The target is a MalT-like TPR region domain-containing protein from an unclassified Pseudanabaena.

Target sequence: MLLQQAWRLTQVEQDRWRECTYIRYLAMTELEAGNPAAALPYCDLMLEVATKIEGEGSERAVAIALAALAHYQMSQPDADMALERINRAIATLQLVDAKRMLAYVLIGAAAVDLESDRPGLAVERARTALQNARIVNHPSEIALSWAILVQGLLALGEHKQAAIQLEELRQTVNYHDLSFLALNASERASEKVQIGVSTAH

Starting binder sequence: SEEEEDEREREIREAFREGPAVLQRIGSLVDFIVEEAEEYSEDPELVEFVKSIAREIRRILRRAWNALEAEEDEALR

Structure prediction before any mutation:
Amino acid sequence: MLLQQAWRLTQVEQDRWRECTYIRYLAMTELEAGNPAAALPYCDLMLEVATKIEGEGSERAVAIALAALAHYQMSQPDADMALERINRAIATLQLVDAKRMLAYVLIGAAAVDLESDRPGLAVERARTALQNARIVNHPSEIALSWAILVQGLLALGEHKQAAIQLEELRQTVNYHDLSFLALNASERASEKVQIGVSTAH
Amino acid sequence: SEEEEDEREREIREAFREGPAVLQRIGSLVDFIVEEAEEYSEDPELVEFVKSIAREIRRILRRAWNALEAEEDEALR
């Protein structure tokens, strides 16, 4: 609703860069709300607009990666095509050096990996996401990356390391600066560490 | 049976999916508004005001989220 109105205003002003940015947020909003199928048309529109931006290749890579993430969220755990697609898109984001969006996509992919019983892969993606998020110094991606890392370590049975990483997260980020997505992820990680310490089953 | 319990749990989790999705959409829009203000506003007092509103909205969203999780947890018992 508000994002749709903002996007329509950029179309009137013919500001291609802003138009691409607002479509990106429309796609990200659908992915974050668990509606990956609804994100795909926005990814297609973003790609279309990105091809019109002179000298800019990273927005095309971002559009492709968000579409790949949407497909990855929709895939069955054994869907090799979606896994190959997301890995290729991640490699492209690395090549174009889109650090913030690389972290975002890695975080999203790692969350799918956790749900699909691939905690080793989730931990690997979370470590890379954290590295990139720290370089760009984006508090919410830092917190999200760390929260996924904690959850992945717990799923691997590495409870001591998970607790250490959770404490590092708490000492590093200001909760008041975090997005809603990052706040929830941090709280979920904290709850899981508490359960892992106090329960035998 | 364990299969029947798994089916019950899945049905409960599906029934509780929409509420958190709506709350997350609102949170995502708040995040967008903050980033837009930070990117394009030349008035630091306006940016800080927008951020303070965002923090209050996020507090409300978290309370609603926690309430929904408590309802789901109760149903799963």

Each structure and effect reported here comes from a computational prediction of the complex, not from measurement.

## Variant 1: Y40A

Y40A trims a tyrosine in binder helix 1 that rests against target R18. Predicted binding by this variant falls far behind that of the starting sequence, which remains the working design. No reliable complex emerges, but alanine is probably too short to cover the arginine side chain.

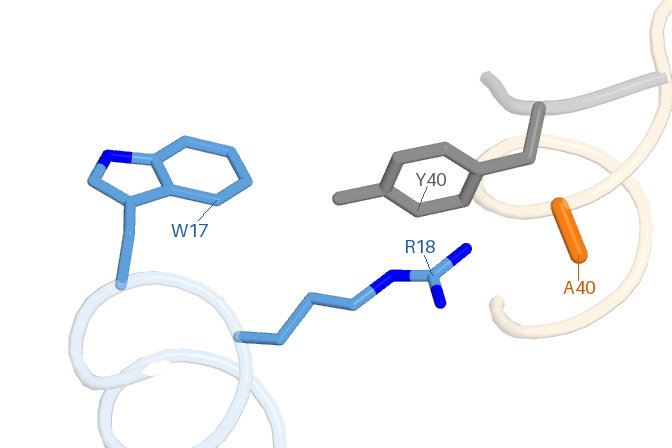
Y40A overlaid on the earlier pose, with the old side chain gray, the new one orange and target W17 and R18 blue. These views use one predicted model apiece and draw its polar contacts as dashes; some don't hold up in repeat predictions, and the text doesn't count them.

## Variant 2: F32Y

F32Y adds a hydroxyl to a helix 1 ring that contacts target Y22 and Y25. With it in place, the binder is predicted to outbind the working design, and the mutation is kept. Binder Y32 retains target Y25, trades Y22 for M28 and E32, and hydrogen-bonds to that glutamate. Combining aromatic packing with a polar anchor likely explains the gain.

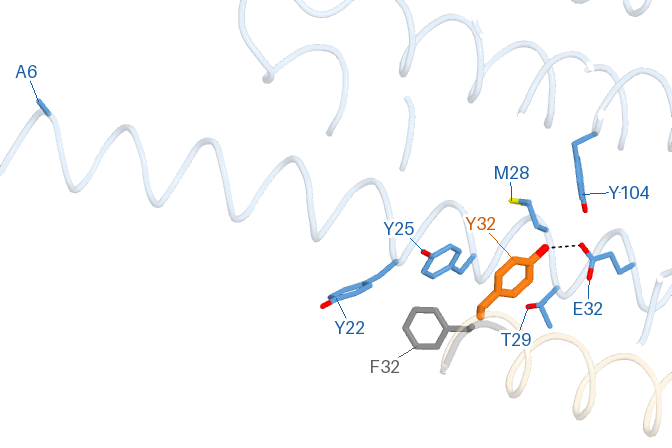
F32Y with target Y22, Y25, M28 and E32.

## Variant 3: L61F

L61F enlarges a helix 2 leucine that lies against target F180. Following this mutation, the binder is expected to bind far more weakly. Its placement is uncertain, though a rigid ring may not fit the space that leucine fills.

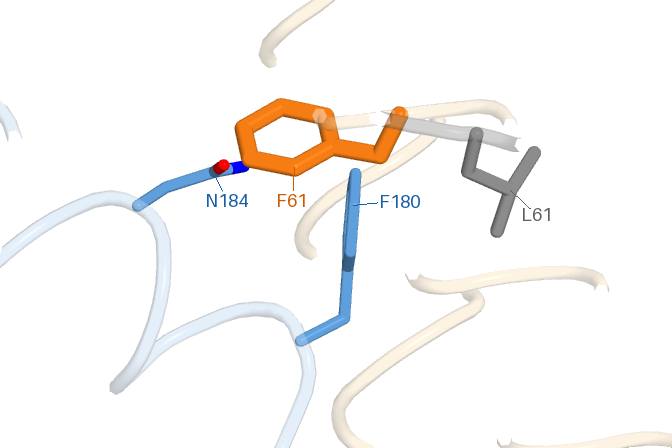
L61F overlaid on the earlier pose, with target F180 and N184.

## Variant 4: Q24D

Q24D puts a shorter, acidic residue in helix 1, where glutamine touches target E32, A33, F180 and L181. Computed binding trails that of the working design by a wide margin, with no dependable pose. Repulsion from target E32 is a plausible cause.

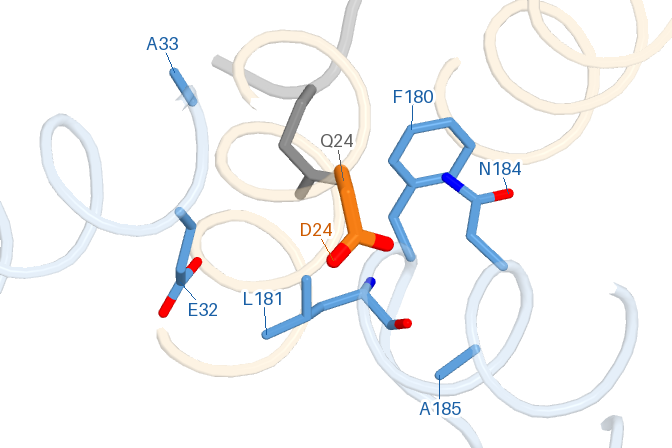
Q24D overlaid on the earlier pose, with target E32, A33, F180 and L181.

## Variant 5: R58V

R58V removes a helix 2 arginine that hydrogen-bonds to the backbone of target L178 and contacts S179, F180 and L183. With valine in place, the binder is predicted to greatly underperform the working design. The new contacts are unresolved, but valine can neither reach as far nor donate that hydrogen bond.

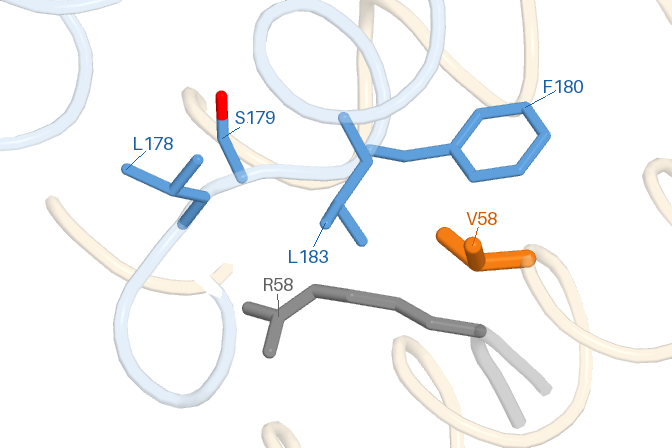
R58V overlaid on the earlier pose, with target L178, S179, F180 and L183.

## Variant 6: L23E

L23E introduces a charge at a helix 1 position that only grazes target F180. After this change, modelled binding is much weaker and the binder has no clear placement. So marginal a contact does not explain the loss; leucine may instead support the binder's own fold.

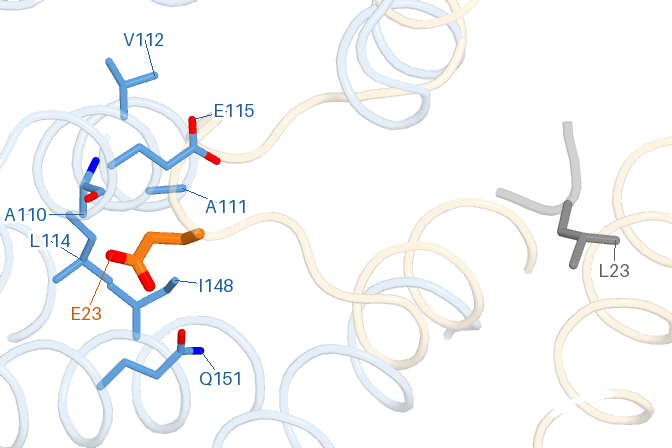
L23E overlaid on the earlier pose, with target A111, L114, E115 and I148.

## Variant 7: R58K

R58K keeps the positive charge of the arginine that meets the target's L178 backbone and adjoining residues. Predicted binding lags far behind that of the working design, and no trustworthy complex results. Charge alone seems insufficient, suggesting a role for arginine's flat guanidinium group and its several hydrogen-bond donors.

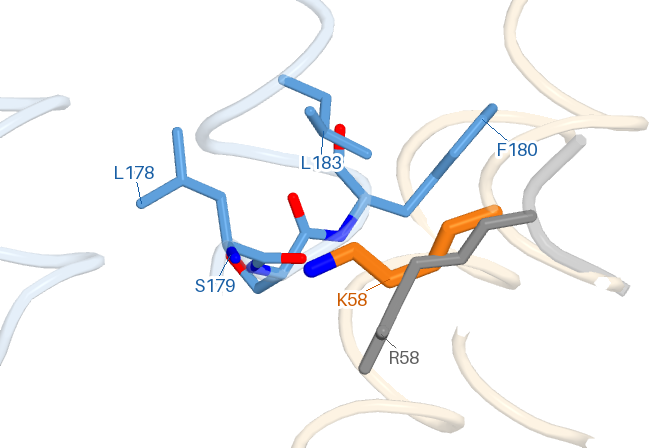
R58K overlaid on the earlier pose, with target L178, S179, F180 and L183.

## Variant 8: Y40M

Y40M swaps the ring lying on target R18 for a flexible, nonpolar chain. With methionine there, the binder is expected to fall well short of the working design, and its position is undetermined. Together with Y40A, this suggests that target R18 favors an aromatic face, perhaps for a cation–π interaction.

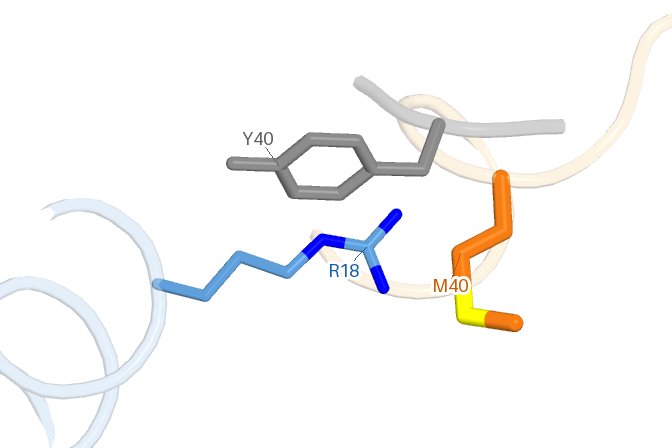
Y40M overlaid on the earlier pose, with target R18.

## Variant 9: L61Y

L61Y replaces the leucine beside target F180 with a hydroxyl-bearing ring. Following the mutation, computed binding is far weaker, without a credible bound arrangement. As with phenylalanine, excess bulk is a likely reason.

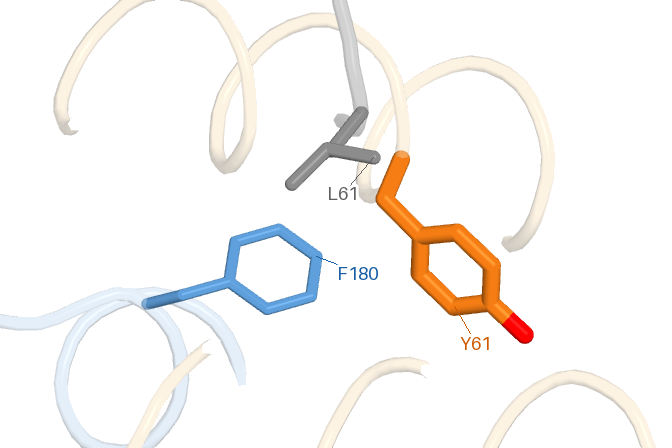
L61Y overlaid on the earlier pose, with target F180.

## Variant 10: L61V

L61V shortens the same leucine next to target F180. Predicted binding by this variant is far below that of the working design. Valine still touches F180, but binder Q24, R58 and W65 lose contact with target L181, L183 and N184, respectively. Since both larger and smaller residues fare poorly, leucine's shape probably sets the packing across this patch.

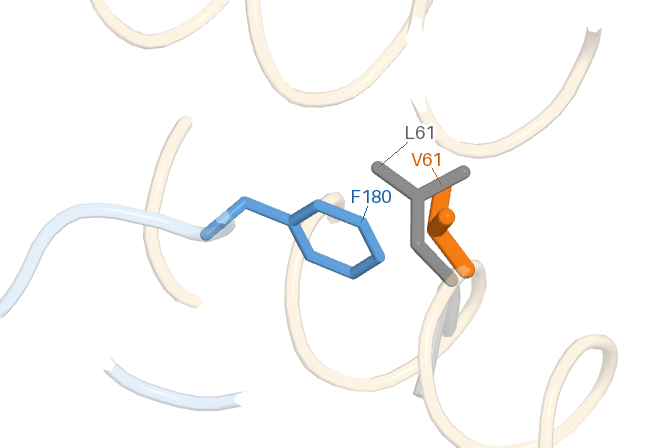
L61V with target F180.

## Variant 11: Q24E

Q24E turns the amide contacting target E32, A33, F180 and L181 into an acid of similar size. With it in place, the binder is modelled as far inferior to the working design, with no well-defined pose. Because length is preserved, charge next to target E32 or loss of the amide better explains both acidic variants.

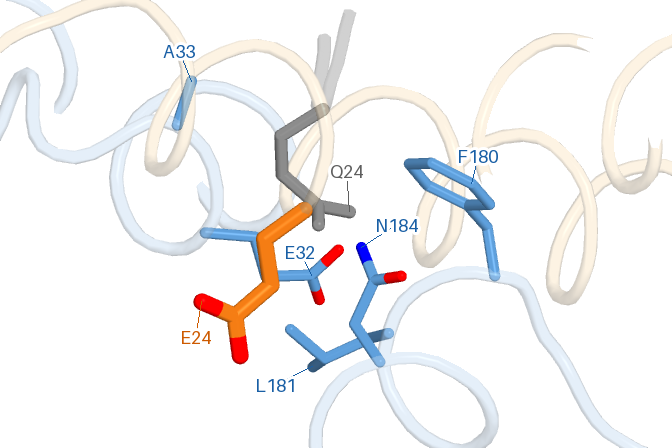
Q24E overlaid on the earlier pose, with target E32, A33, F180 and L181.

## Variant 12: R62L

R62L replaces a helix 2 arginine that touches target F180, hydrogen-bonds to N184 and forms a salt bridge with E187. Following this mutation, the binder is predicted to bind more strongly, so R62L joins F32Y in the working design.

Leucine sits against target L183, N184 and E187. Target R188 gains a hydrogen bond with binder N66, plus packing and a salt bridge with binder E69, while binder Q24 and R58 release target L181 and L183, respectively. The compact side chain may let the end of helix 2 settle closer, outweighing the lost interactions.

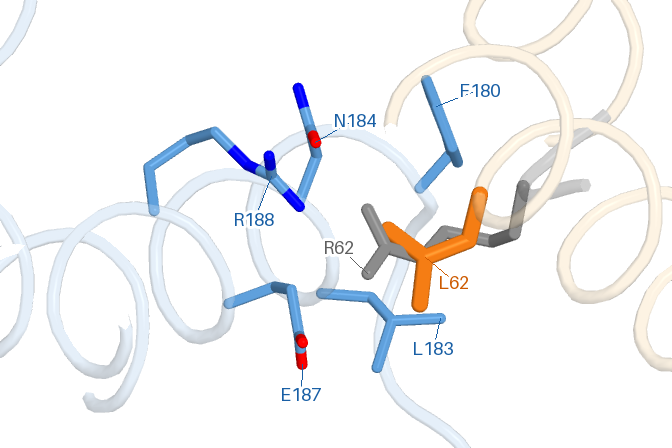
R62L with target F180, L183, N184, E187 and R188.

## Variant 13: R58Y

R58Y substitutes a ring for the arginine that still bonds to the target's L178 backbone and touches S179 and F180. Expected binding trails far behind that of the updated working design, and the geometry is uncertain. Like valine and lysine, tyrosine presumably cannot reproduce arginine's combination of reach and hydrogen bonding.

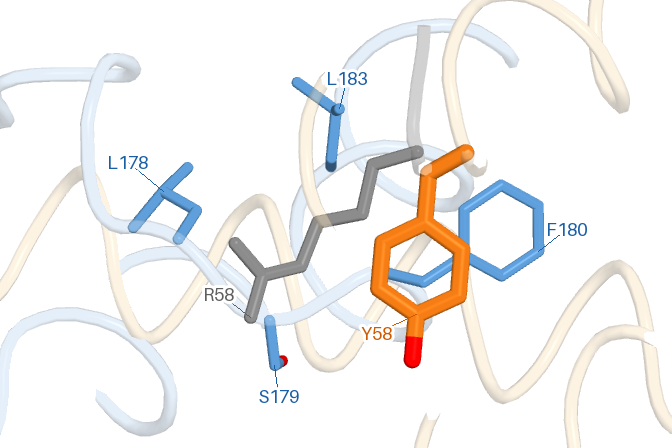
R58Y overlaid on the earlier pose, with target L178, S179 and F180.

## Variant 14: Y32H

Y32H shrinks the ring that contacts target Y25 and M28 and hydrogen-bonds to target E32. With histidine in place, the binder is predicted to roughly match the working design, which keeps tyrosine. Histidine lies against target Y25 and hydrogen-bonds to its backbone and to T29. These bonds apparently offset the lost M28 and E32 contacts.

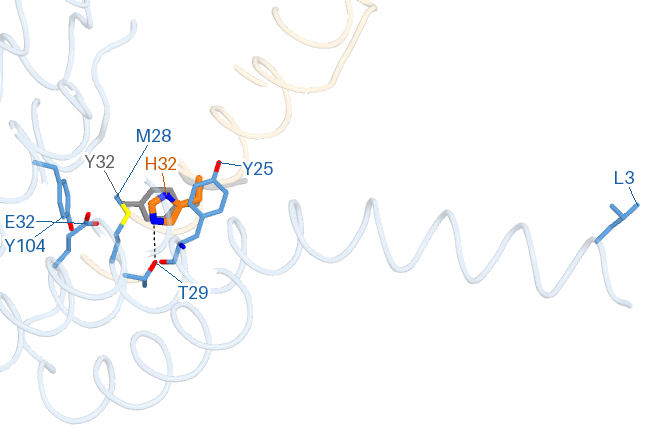
Y32H with target Y25, M28, T29 and E32.

## Variant 15: R25K

R25K alters a helix 1 arginine that forms a salt bridge with target E30 and touches A33. After the exchange, modelled binding is about as strong as before, and arginine is retained. Lysine preserves the salt bridge and contacts target T29 instead of A33, suggesting that charge matters more than shape here.

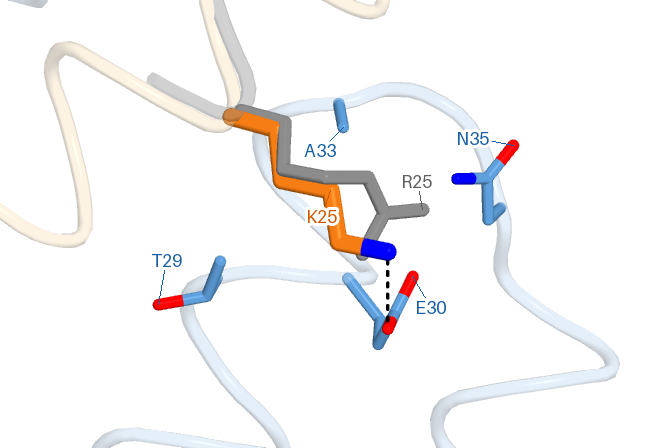
R25K with target T29, E30 and A33.

## Variant 16: D31E

D31E lengthens a helix 1 aspartate that touches target S179 and F180 and hydrogen-bonds to the F180 backbone. Computed binding falls far short of that of the working design, with no reliable placement. The extra methylene probably pushes the carboxylate out of position for the backbone bond.

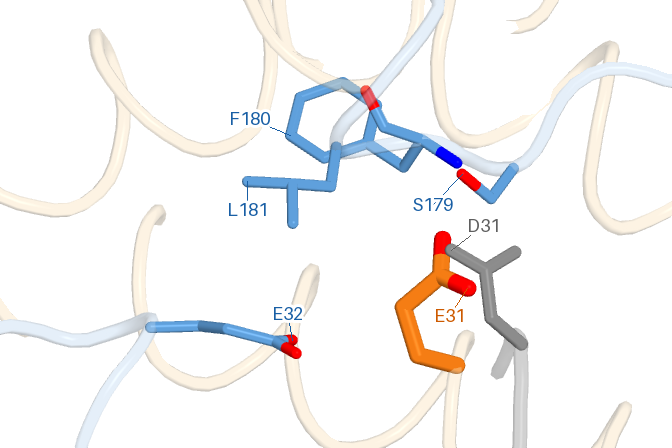
D31E overlaid on the earlier pose, with target S179, F180 and L181.

## Final design and target preferences

The best design carries F32Y and R62L. Its interface is modelled with confidence, and its predicted binding far exceeds that of the starting sequence.

Final binder sequence: SEEEEDEREREIREAFREGPAVLQRIGSLVDYIVEEAEEYSEDPELVEFVKSIAREIRRILLRAWNALEAEEDEALR

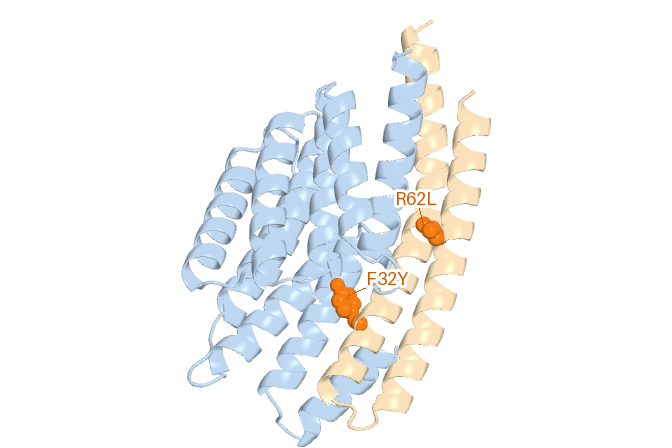
The final complex, with the target pale blue, the binder pale orange and the mutated side chains as orange spheres.

The predictions favor a close fit around target F180 and the preceding loop. On the binder, that means D31 and R58 for backbone hydrogen bonds, neutral Q24 beside target E32, and leucine at 61. Leucine is also preferred over arginine at 62, where it accompanies new contacts from binder N66 and E69 to target R188.

Along helix 1, the favored residues are a hydrogen-bonding ring at 32 (tyrosine or histidine), tyrosine at 40 against target R18, and either arginine or lysine at 25 opposite target E30. Binder E35 and E36 form modelled salt bridges with target R100 and R18, respectively, but their importance is untested.

The predictions argue against acids at binder position 24, glutamate at 23, loss of the ring at 40, and larger or smaller residues at 61. Where the binder meets the backbone of target L178 and F180, even the conservative R58K and D31E are strongly disfavored.